Biochemist: Which surface of the target does this antibody Fv cover?

Structural biologist: A largely helical face, with adjoining loops, on a Chloroflexota protein containing an extradiol ring-cleavage dioxygenase LigAB LigA subunit domain. Every structure and every verdict on binding here comes from computation rather than experiment.

Biochemist: The target sequence is: MSDVVKEVIERAMKDEAFRQLLFNNPDEALKGYDLSAADRELLGNLDEDSLSEFSGDLGDRTTKGMWPGTGR

The starting antibody is: VH: QLQLQESGPGLVKPSETLTLTCTVSGGSIRGIFDFWVWIRQPPGKGLEWIGHITSKGRTYYNPSLKSRVTVSVDTSKNQFSLKLNSVAATDTALYYCARLLSPLFGPETFIWGQGTLVTVSS VL: QSALTQPASVSGSPGQSITISCTGTSSDVGHHQDVSWYQQHPGKAPELMIYKDSTRSSGVSDRFSGSKSGNTASLTISGLQAEDEADYYCSSDTKDGYWVFGGGTKLTVL

The predicted pose of the binder on its target:
């Protein structure tokens, strides 16, 4: 679900311990989240550089309804 | 403009290792939302997923093939590869490489190579 | 082995609508997993038609629609045309990241 993915990304931006766990052991980090297998695989591909680029799209926008694909 | 081209032997002897390479052109193999996929189709039969690899090198394999299959990426050559050990006649198939782009937000695209026939025969 | 069941063949006349079923389990076709549909003409690679249960791939006619109820997904083709004669495959991911295909359905346009 897109809301669960957003929650994971926002947590990774705010919580360094969770962020490092996500980068190093995504299966453990994502345990308990209700994610599709595809979303779990894609979140497991994040690293410091890709999360920084992705969070730039989130962090520079103050409107939560302006996710990618809506704010063009 | 991204294109995929399978290459490798058309004929492999039983018990040997099949190695196929997929060359990616018109785009980079390094995308974080990309799955690099191998699928096969025995003559006159349906599609079978073999496995895929992600940008971080995580691999996922069909459980029925897992003991014999390896998928890998060579980013310097913009290629990914399939190795299938100990082949038998039942491994005769048309082998496709493919790219699935599945962004977390936005449209999917799925681009297939044209396929390469591999026959396992003495 | 395939975990997804499709009819081996379906047929229809030009202008009619037909539906191809794809039945799996709660571990694949069910609520959290995405179903895709592929069209394959003879001698050609498959082409993605529908993904995420009901989203048309770019350039796919609105005559093609996908739906899902429980553990069964359906591809409906309205206004059948001769060029729709092809093999159709469904696929689903599974909880463990494996992909499964249906056995395929040959559509004949009479």
């Amino acid at each position: 679900m897109s809301d669960v993915v957003k929650e994971v990304i926002e947590r990774a931006m705010k919580d360094e311990a969770f962020r490092q766990l996500l980068f190093n052991n995504p299966d453990e980090a994502l345990k308990g989240y209700d994610l599709s297998a595809a979303d779990r695989e894609l979140l497991g591909n994040l690293d410091e550089d890709s999360l920084s680029e992705f969070s730039g799209d989130l962090g520079d926008r103050t409107t939560k309804g302006m996710w990618p694909g809506t704010g063009r | 403009q991204l294109q995929l081209q399978e290459s490798g032997p058309g004929l492999v002897k039983p018990s040997e290792t099949l190695t196929l390479t997929c060359t990616v052109s018109g785009g980079s193999i390094r995308g974080i939302f990309d799955f690099w996929v191998w699928i096969r189709q025995p003559p006159g039969k349906g599609l079978e997923w073999i496995g895929h690899i992600t940008s971080k090198g995580r691999t996922y394999y069909n459980p029925s093939l897992k003991s014999r299959v390896t998928v890998s990426v060579d980013t310097s050559k913009n290629q990914f590869s399939l190795k299938l050990n100990s082949v038998a006649a039942t491994d005769t198939a048309l082998y496709y490489c493919a790219r699935l782009l599945s962004p977390l937000f936005g449209p999917e695209t799925f681009i297939w190579g044209q396929g390469t026939l591999v026959t396992v025969s003495s | 082995q395939s975990a997804l069941t499709q009819p081996a063949s379906v047929s229809g006349s030009p202008g009619q609508s037909i539906t191809i079923s794809c039945t799996g389990t709660s571990s694949d076709v069910g609520h959290h997993q995405d179903v895709s549909w592929y069209q394959q003409h003879p001698g050609k690679a498959p082409e993605l038609m529908i993904y995420k249960d009901s989203t048309r791939s770019s350039g796919v006619s609105d005559r093609f629609s996908g739906s899902k109820s429980g553990n069964t997904a359906s591809l409906t083709i309205s206004g059948l045309q001769a060029e729709d004669e092809a093999d159709y495959y469904c696929s689903s991911d599974t909880k463990d990241g494996y992909w499964v295909f249906g056995g395929g359905t040959k559509l004949t346009v009479l």

Numbering runs sequentially along each chain, with no antibody scheme. Each candidate is compared with the baseline, the best design so far. What does heavy-chain S55Y, in CDR-H2, do?

Structural biologist: The modelled interface deteriorates. Neither the starting antibody nor this candidate is placed reliably on the target, so contacts cannot explain why tyrosine fares worse than serine.

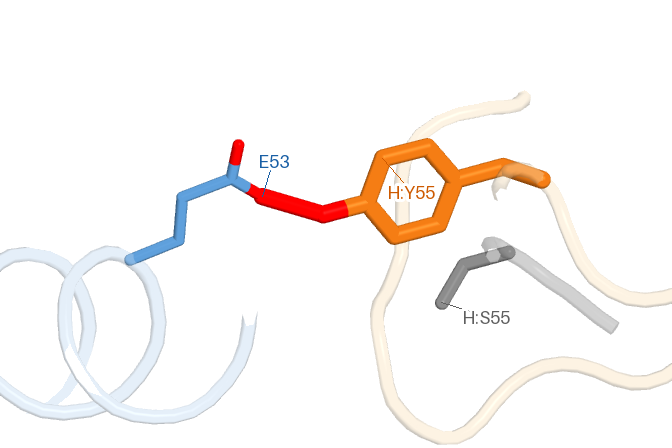
Heavy-chain S55Y near target Glu53, with the old binder laid onto the new pose; close-ups show the old side chain gray, the new one orange and target residues blue. Only one of the repeated predictions is pictured each time, with dashes for its possible hydrogen bonds; the text goes by what most predictions agree on, which may be fewer bonds.

Biochemist: What about light-chain G97D, in CDR-L3?

Structural biologist: The modelled interface is essentially unchanged, and the baseline stays. Aspartate adds a negative charge, but the binding mode remains uncertain.

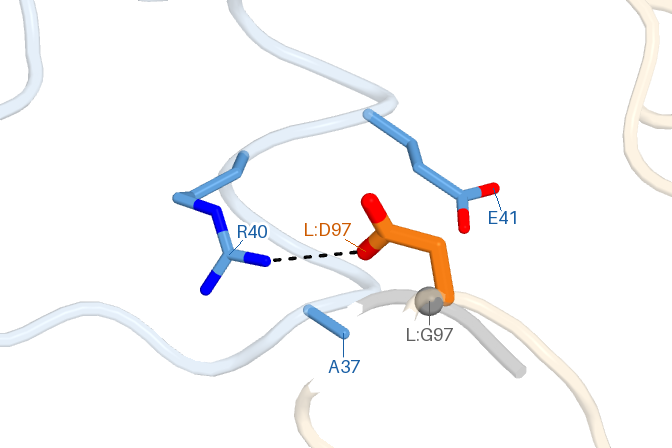
Light-chain G97D with target Ala37, Arg40 and Glu41.

Biochemist: And alanine there, light-chain G97A?

Structural biologist: That makes the modelled interface deteriorate. There is still no trustworthy placement to interpret, and losing glycine's flexibility is an incomplete explanation, since aspartate loses it too.

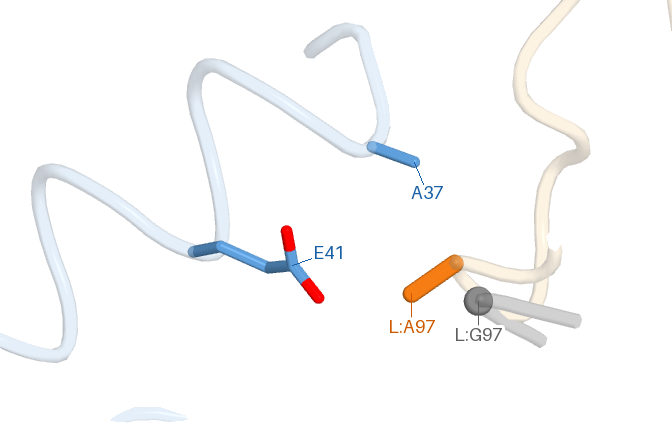
Light-chain G97A with target Ala37 and Glu41.

Biochemist: How does heavy-chain I32A, in CDR-H1, fare?

Structural biologist: The modelled interface improves greatly, and this becomes the baseline. The antibody now takes a well-defined position, with the backbone of heavy-chain Ala32 hydrogen-bonding to target Asn45. Since the bond uses the backbone, I infer that the smaller side chain lets the loop approach where branched isoleucine gets in the way.

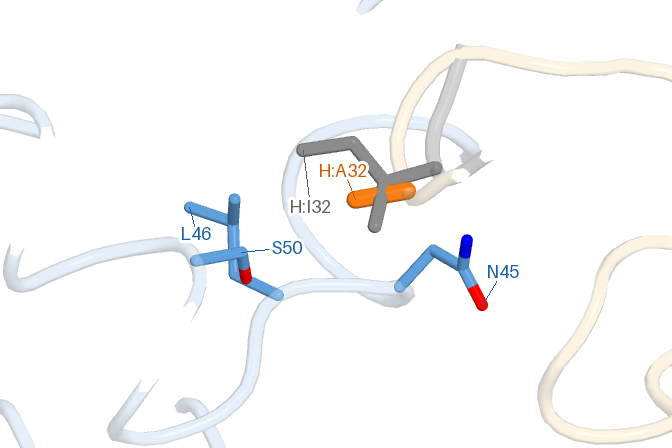
Heavy-chain I32A with target Asn45, Leu46 and Ser50.

Biochemist: With that carried forward, what does light-chain D93L do in CDR-L3?

Structural biologist: The modelled interface deteriorates sharply. Light-chain Asp93 hydrogen-bonds to the backbone of target Ala38; with leucine, the antibody has no dependable placement. Ala38 lies near the start of a helix, where exposed backbone amides suit a carboxylate, and leucine presumably leaves that need unmet.

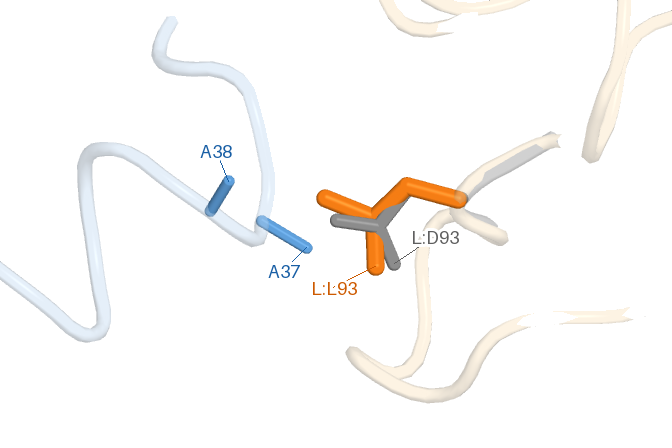
Light-chain D93L, laid onto the earlier design's pose, with target Ala37 and Ala38.

Biochemist: What happens with heavy-chain S55Y on this baseline?

Structural biologist: A large deterioration of the modelled interface. Heavy-chain Ser55 hydrogen-bonds to target Asn45, whereas tyrosine leaves the binding mode unresolved. Both have a hydroxyl, but the ring probably holds it too far out to make the same bond.

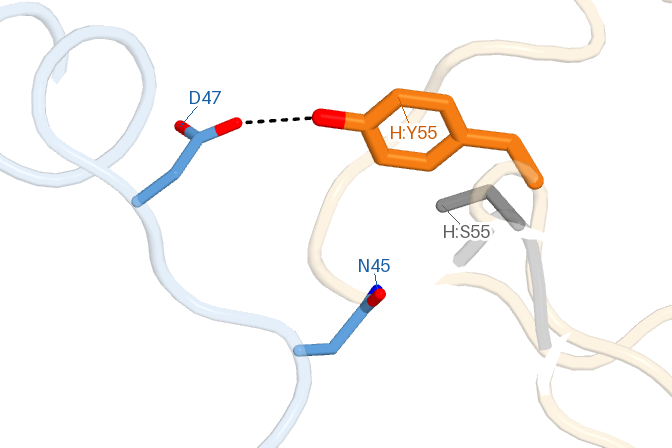
Heavy-chain S55Y with target Asn45 and Asp47.

Biochemist: And heavy-chain S55Y together with light-chain D93L?

Structural biologist: Again the modelled interface deteriorates badly. The side chains that bond to target Asn45 and the Ala38 backbone are both replaced, and no clear arrangement emerges. Each mutation is harmful alone, and neither rescues the other.

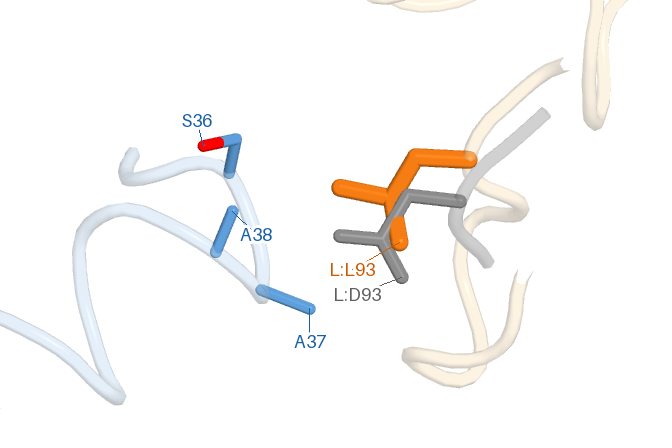
Light-chain D93L with target Ser36, Ala37 and Ala38.

Biochemist: What about heavy-chain S102Y, in CDR-H3, with light-chain D93L?

Structural biologist: With this pair the modelled interface deteriorates greatly. Heavy-chain Ser102 only grazes target Leu42, while tyrosine rests against Ala38 and Leu42. Light-chain Leu93 lies against target Ala37 and Ala38 but lacks aspartate's hydrogen bond. That mutation could account for the loss, given its effect alone; the tyrosine's own contribution is not isolated.

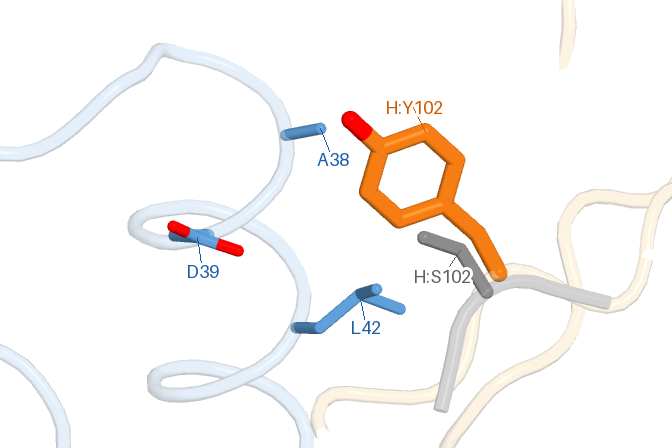
Heavy-chain S102Y with target Ala38, Asp39 and Leu42.

Biochemist: Further along CDR-H3, what does heavy-chain F105Y do?

Structural biologist: It causes a steep deterioration in the modelled interface. Heavy-chain Phe105 sits against target Met1, Phe54 and Leu58, all nonpolar, and with tyrosine the placement becomes unreliable. Burying a hydroxyl there probably strips away its water without supplying a partner.

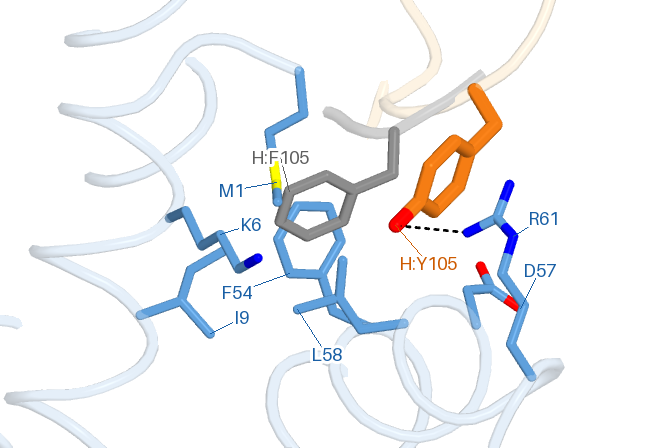
Heavy-chain F105Y with target residues including Met1, Ile9, Phe54 and Leu58.

Biochemist: How about light-chain H32A, in CDR-L1?

Structural biologist: The modelled interface deteriorates. Light-chain His32 hydrogen-bonds to target Asp34 and lies along the loop formed by Asp34, Leu35 and Ser36. Alanine touches only Ser36, which suggests that this loop rewards histidine's reach and polarity.

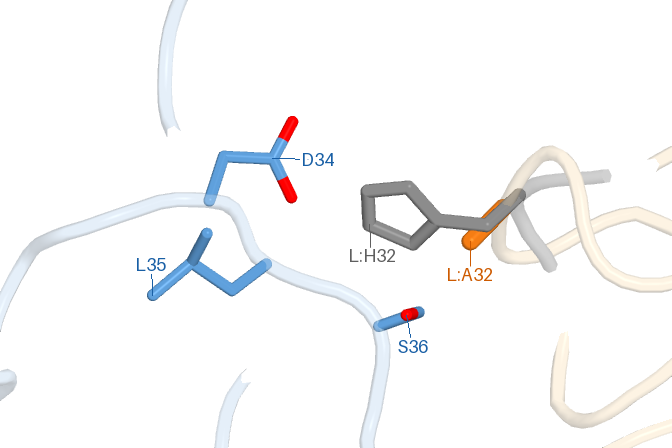
Light-chain H32A with target Asp34, Leu35 and Ser36.

Biochemist: And heavy-chain K56S, in CDR-H2?

Structural biologist: Here the modelled interface deteriorates severely. Heavy-chain Lys56 leans on target Asn45, bonds to it through its own backbone, and also hydrogen-bonds to the backbone of target Leu46. Serine bonds to target Glu41 instead, and the antibody shifts. Heavy-chain Thr54 gains packing and a hydrogen bond with that glutamate, and heavy-chain Phe33 reaches target Ser50, but heavy-chain Phe35, His52 and Tyr60 all lose Glu41. Lysine seems to help hold the loop in register.

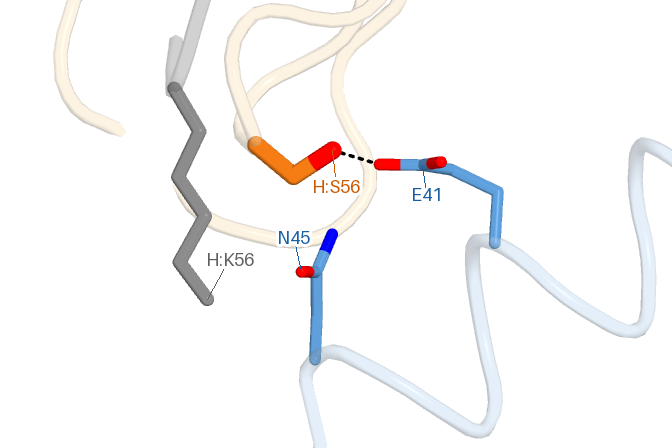
Heavy-chain K56S with target Glu41 and Asn45, the old binder laid onto the new pose.

Biochemist: What does heavy-chain S55K give?

Structural biologist: Strong deterioration of the modelled interface. Serine's hydrogen bond to target Asn45 gives way to an uncertain binding mode. Lysine and tyrosine differ chemically but are both much larger than serine, so limited room is a plausible reason.

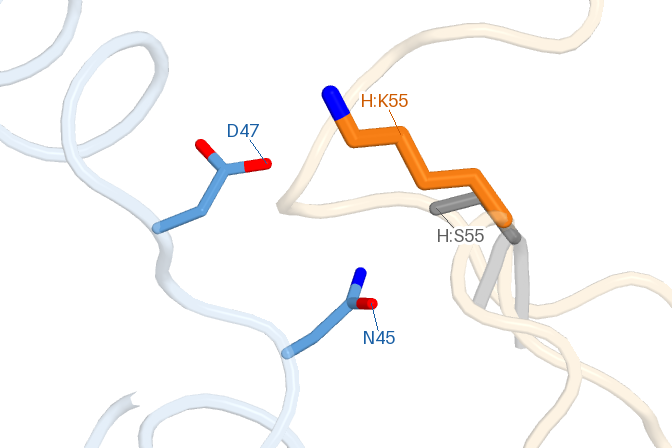
Heavy-chain S55K with target Asn45 and Asp47.

Biochemist: And heavy-chain K56M?

Structural biologist: The modelled interface deteriorates greatly, and the antibody cannot be placed with confidence. Methionine has much of lysine's length but cannot donate a hydrogen bond to the backbone of target Leu46. Together with the serine result, this suggests the position needs both reach and a donor at the tip.

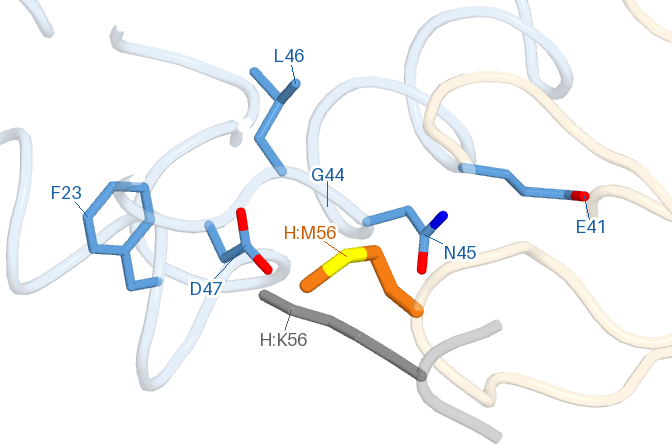
Heavy-chain K56M, laid onto the earlier design's pose, with target residues including Phe23, Asn45 and Leu46.

Biochemist: What about heavy-chain T54L, in CDR-H2, with heavy-chain S102Y?

Structural biologist: The modelled interface improves substantially, and both mutations join the baseline. Heavy-chain Thr54 touches and hydrogen-bonds to target Asn45; leucine gives up the bond, keeps the contact and reaches the nonpolar Leu42. Where heavy-chain Ser102 only brushes target Leu42, tyrosine covers Ala38, Asp39 and Leu42 and hydrogen-bonds to Asp39.

Elsewhere, heavy-chain Phe33 gains contact with target Ser50, heavy-chain Leu104 meets target Leu43, and the backbone of heavy-chain Ser55 bonds to target Asn45. Fuller burial of the helix around Leu42 is a likely reason, but the credit belongs to the pair, since neither mutation appears alone.

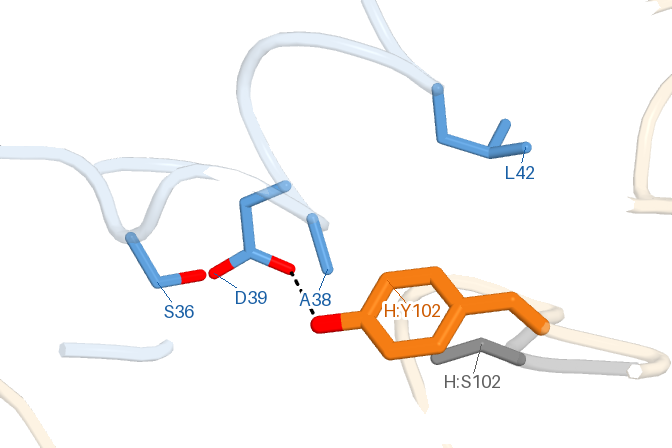
Heavy-chain S102Y with target Ser36, Ala38, Asp39 and Leu42.

Biochemist: From that baseline, how does heavy-chain Y60S, in CDR-H2, fare?

Structural biologist: It makes the modelled interface deteriorate. Heavy-chain Tyr60 rests on target Glu41. Serine hydrogen-bonds to that residue instead, and heavy-chain Leu54 now touches it too. However, heavy-chain Phe33, Leu104 and Phe105 lose target Ser50, Leu43 and Val5, respectively. The new bond apparently does not repay the lost packing.

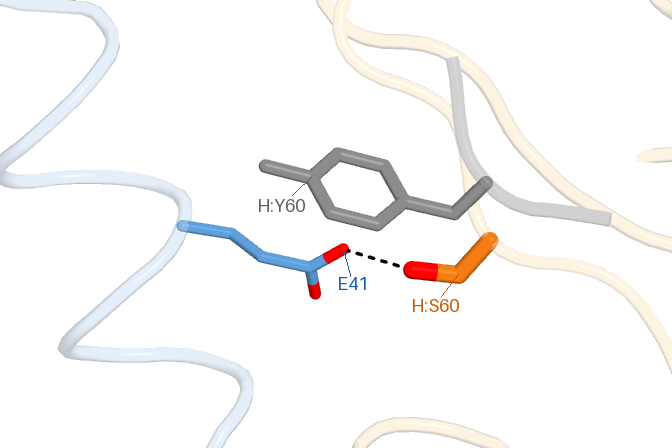
Heavy-chain Y60S with target Glu41.

Biochemist: And heavy-chain L104S, in CDR-H3?

Structural biologist: The modelled interface deteriorates sharply. Heavy-chain Leu104 nestles among target Val5, Asp39, Leu42, Leu43 and Phe54, while serine meets only Met1 and Phe54. Heavy-chain Phe33 also loses target Leu46 and Ser50, and heavy-chain Ser55 loses its backbone bond to target Asn45. A small polar residue probably leaves this mostly hydrophobic pocket unfilled and loosens the neighbouring loops.

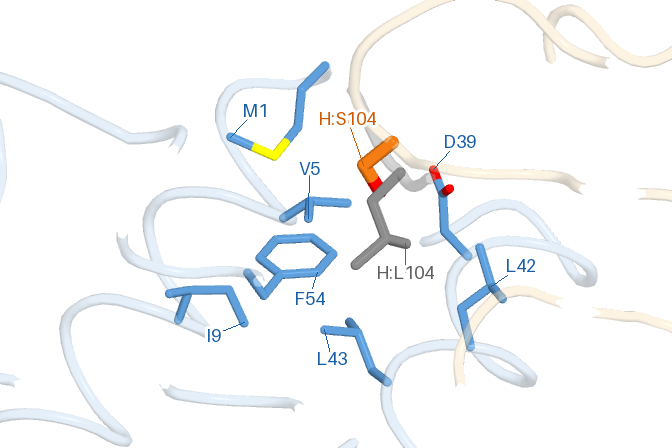
Heavy-chain L104S with target residues including Val5, Leu42, Leu43 and Phe54.

Biochemist: Which design comes out best overall?

Structural biologist: The one carrying heavy-chain I32A, T54L and S102Y, with the light chain unchanged. Its modelled interface is confidently predicted and greatly improved over the start.

Its sequence is: VH: QLQLQESGPGLVKPSETLTLTCTVSGGSIRGAFDFWVWIRQPPGKGLEWIGHILSKGRTYYNPSLKSRVTVSVDTSKNQFSLKLNSVAATDTALYYCARLLYPLFGPETFIWGQGTLVTVSS VL: QSALTQPASVSGSPGQSITISCTGTSSDVGHHQDVSWYQQHPGKAPELMIYKDSTRSSGVSDRFSGSKSGNTASLTISGLQAEDEADYYCSSDTKDGYWVFGGGTKLTVL

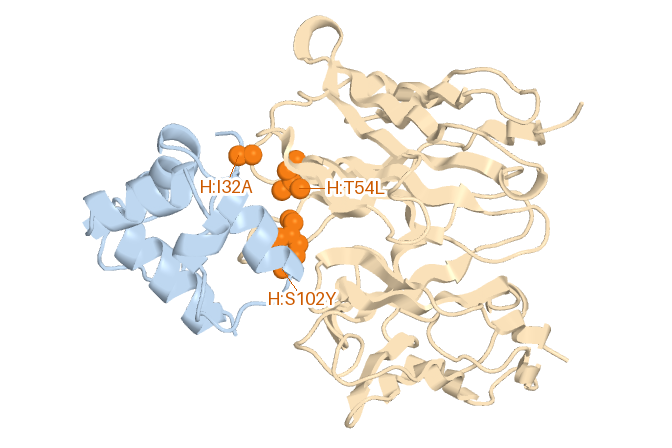
The whole final complex, with the target pale blue, the binder pale orange and side chains that differ from the start as orange spheres.

Biochemist: So what does this target want from a binder?

Structural biologist: The predictions favor a hydrophobic centre. Heavy-chain Leu104 fills the pocket by target Leu42, Leu43 and Phe54, and heavy-chain Phe105 lies against a patch including target Val5, Ile9, Phe54 and Trp67. Heavy-chain Leu54 and Tyr102, favored as a pair, extend the cover over target Leu42, while heavy-chain Tyr60 supplies a ring against target Glu41.

Around that centre they favor precisely placed polar groups. Target Asn45 is met by a small residue at heavy-chain 32, serine at 55 and lysine at 56, which also reaches the backbones of target Phe23 and Leu46. Light-chain Asp93 bonds to the backbone of target Ala38, and light-chain His32 to target Asp34.

Other contacts appear in the model but are untested by mutation: heavy-chain Phe33 and Phe35 against target Leu42, heavy-chain His52 bonding to target Glu41, and a salt bridge from heavy-chain Arg58 to target Asp27.

In the heavy chain, the predictions argue against isoleucine at 32, bulk at 55, losing the amine at 56, shrinking 60 or 104 to serine, and adding a hydroxyl at 105. In the light chain, they disfavor trading the hydrogen-bonding side chains at 32 and 93 for nonpolar ones.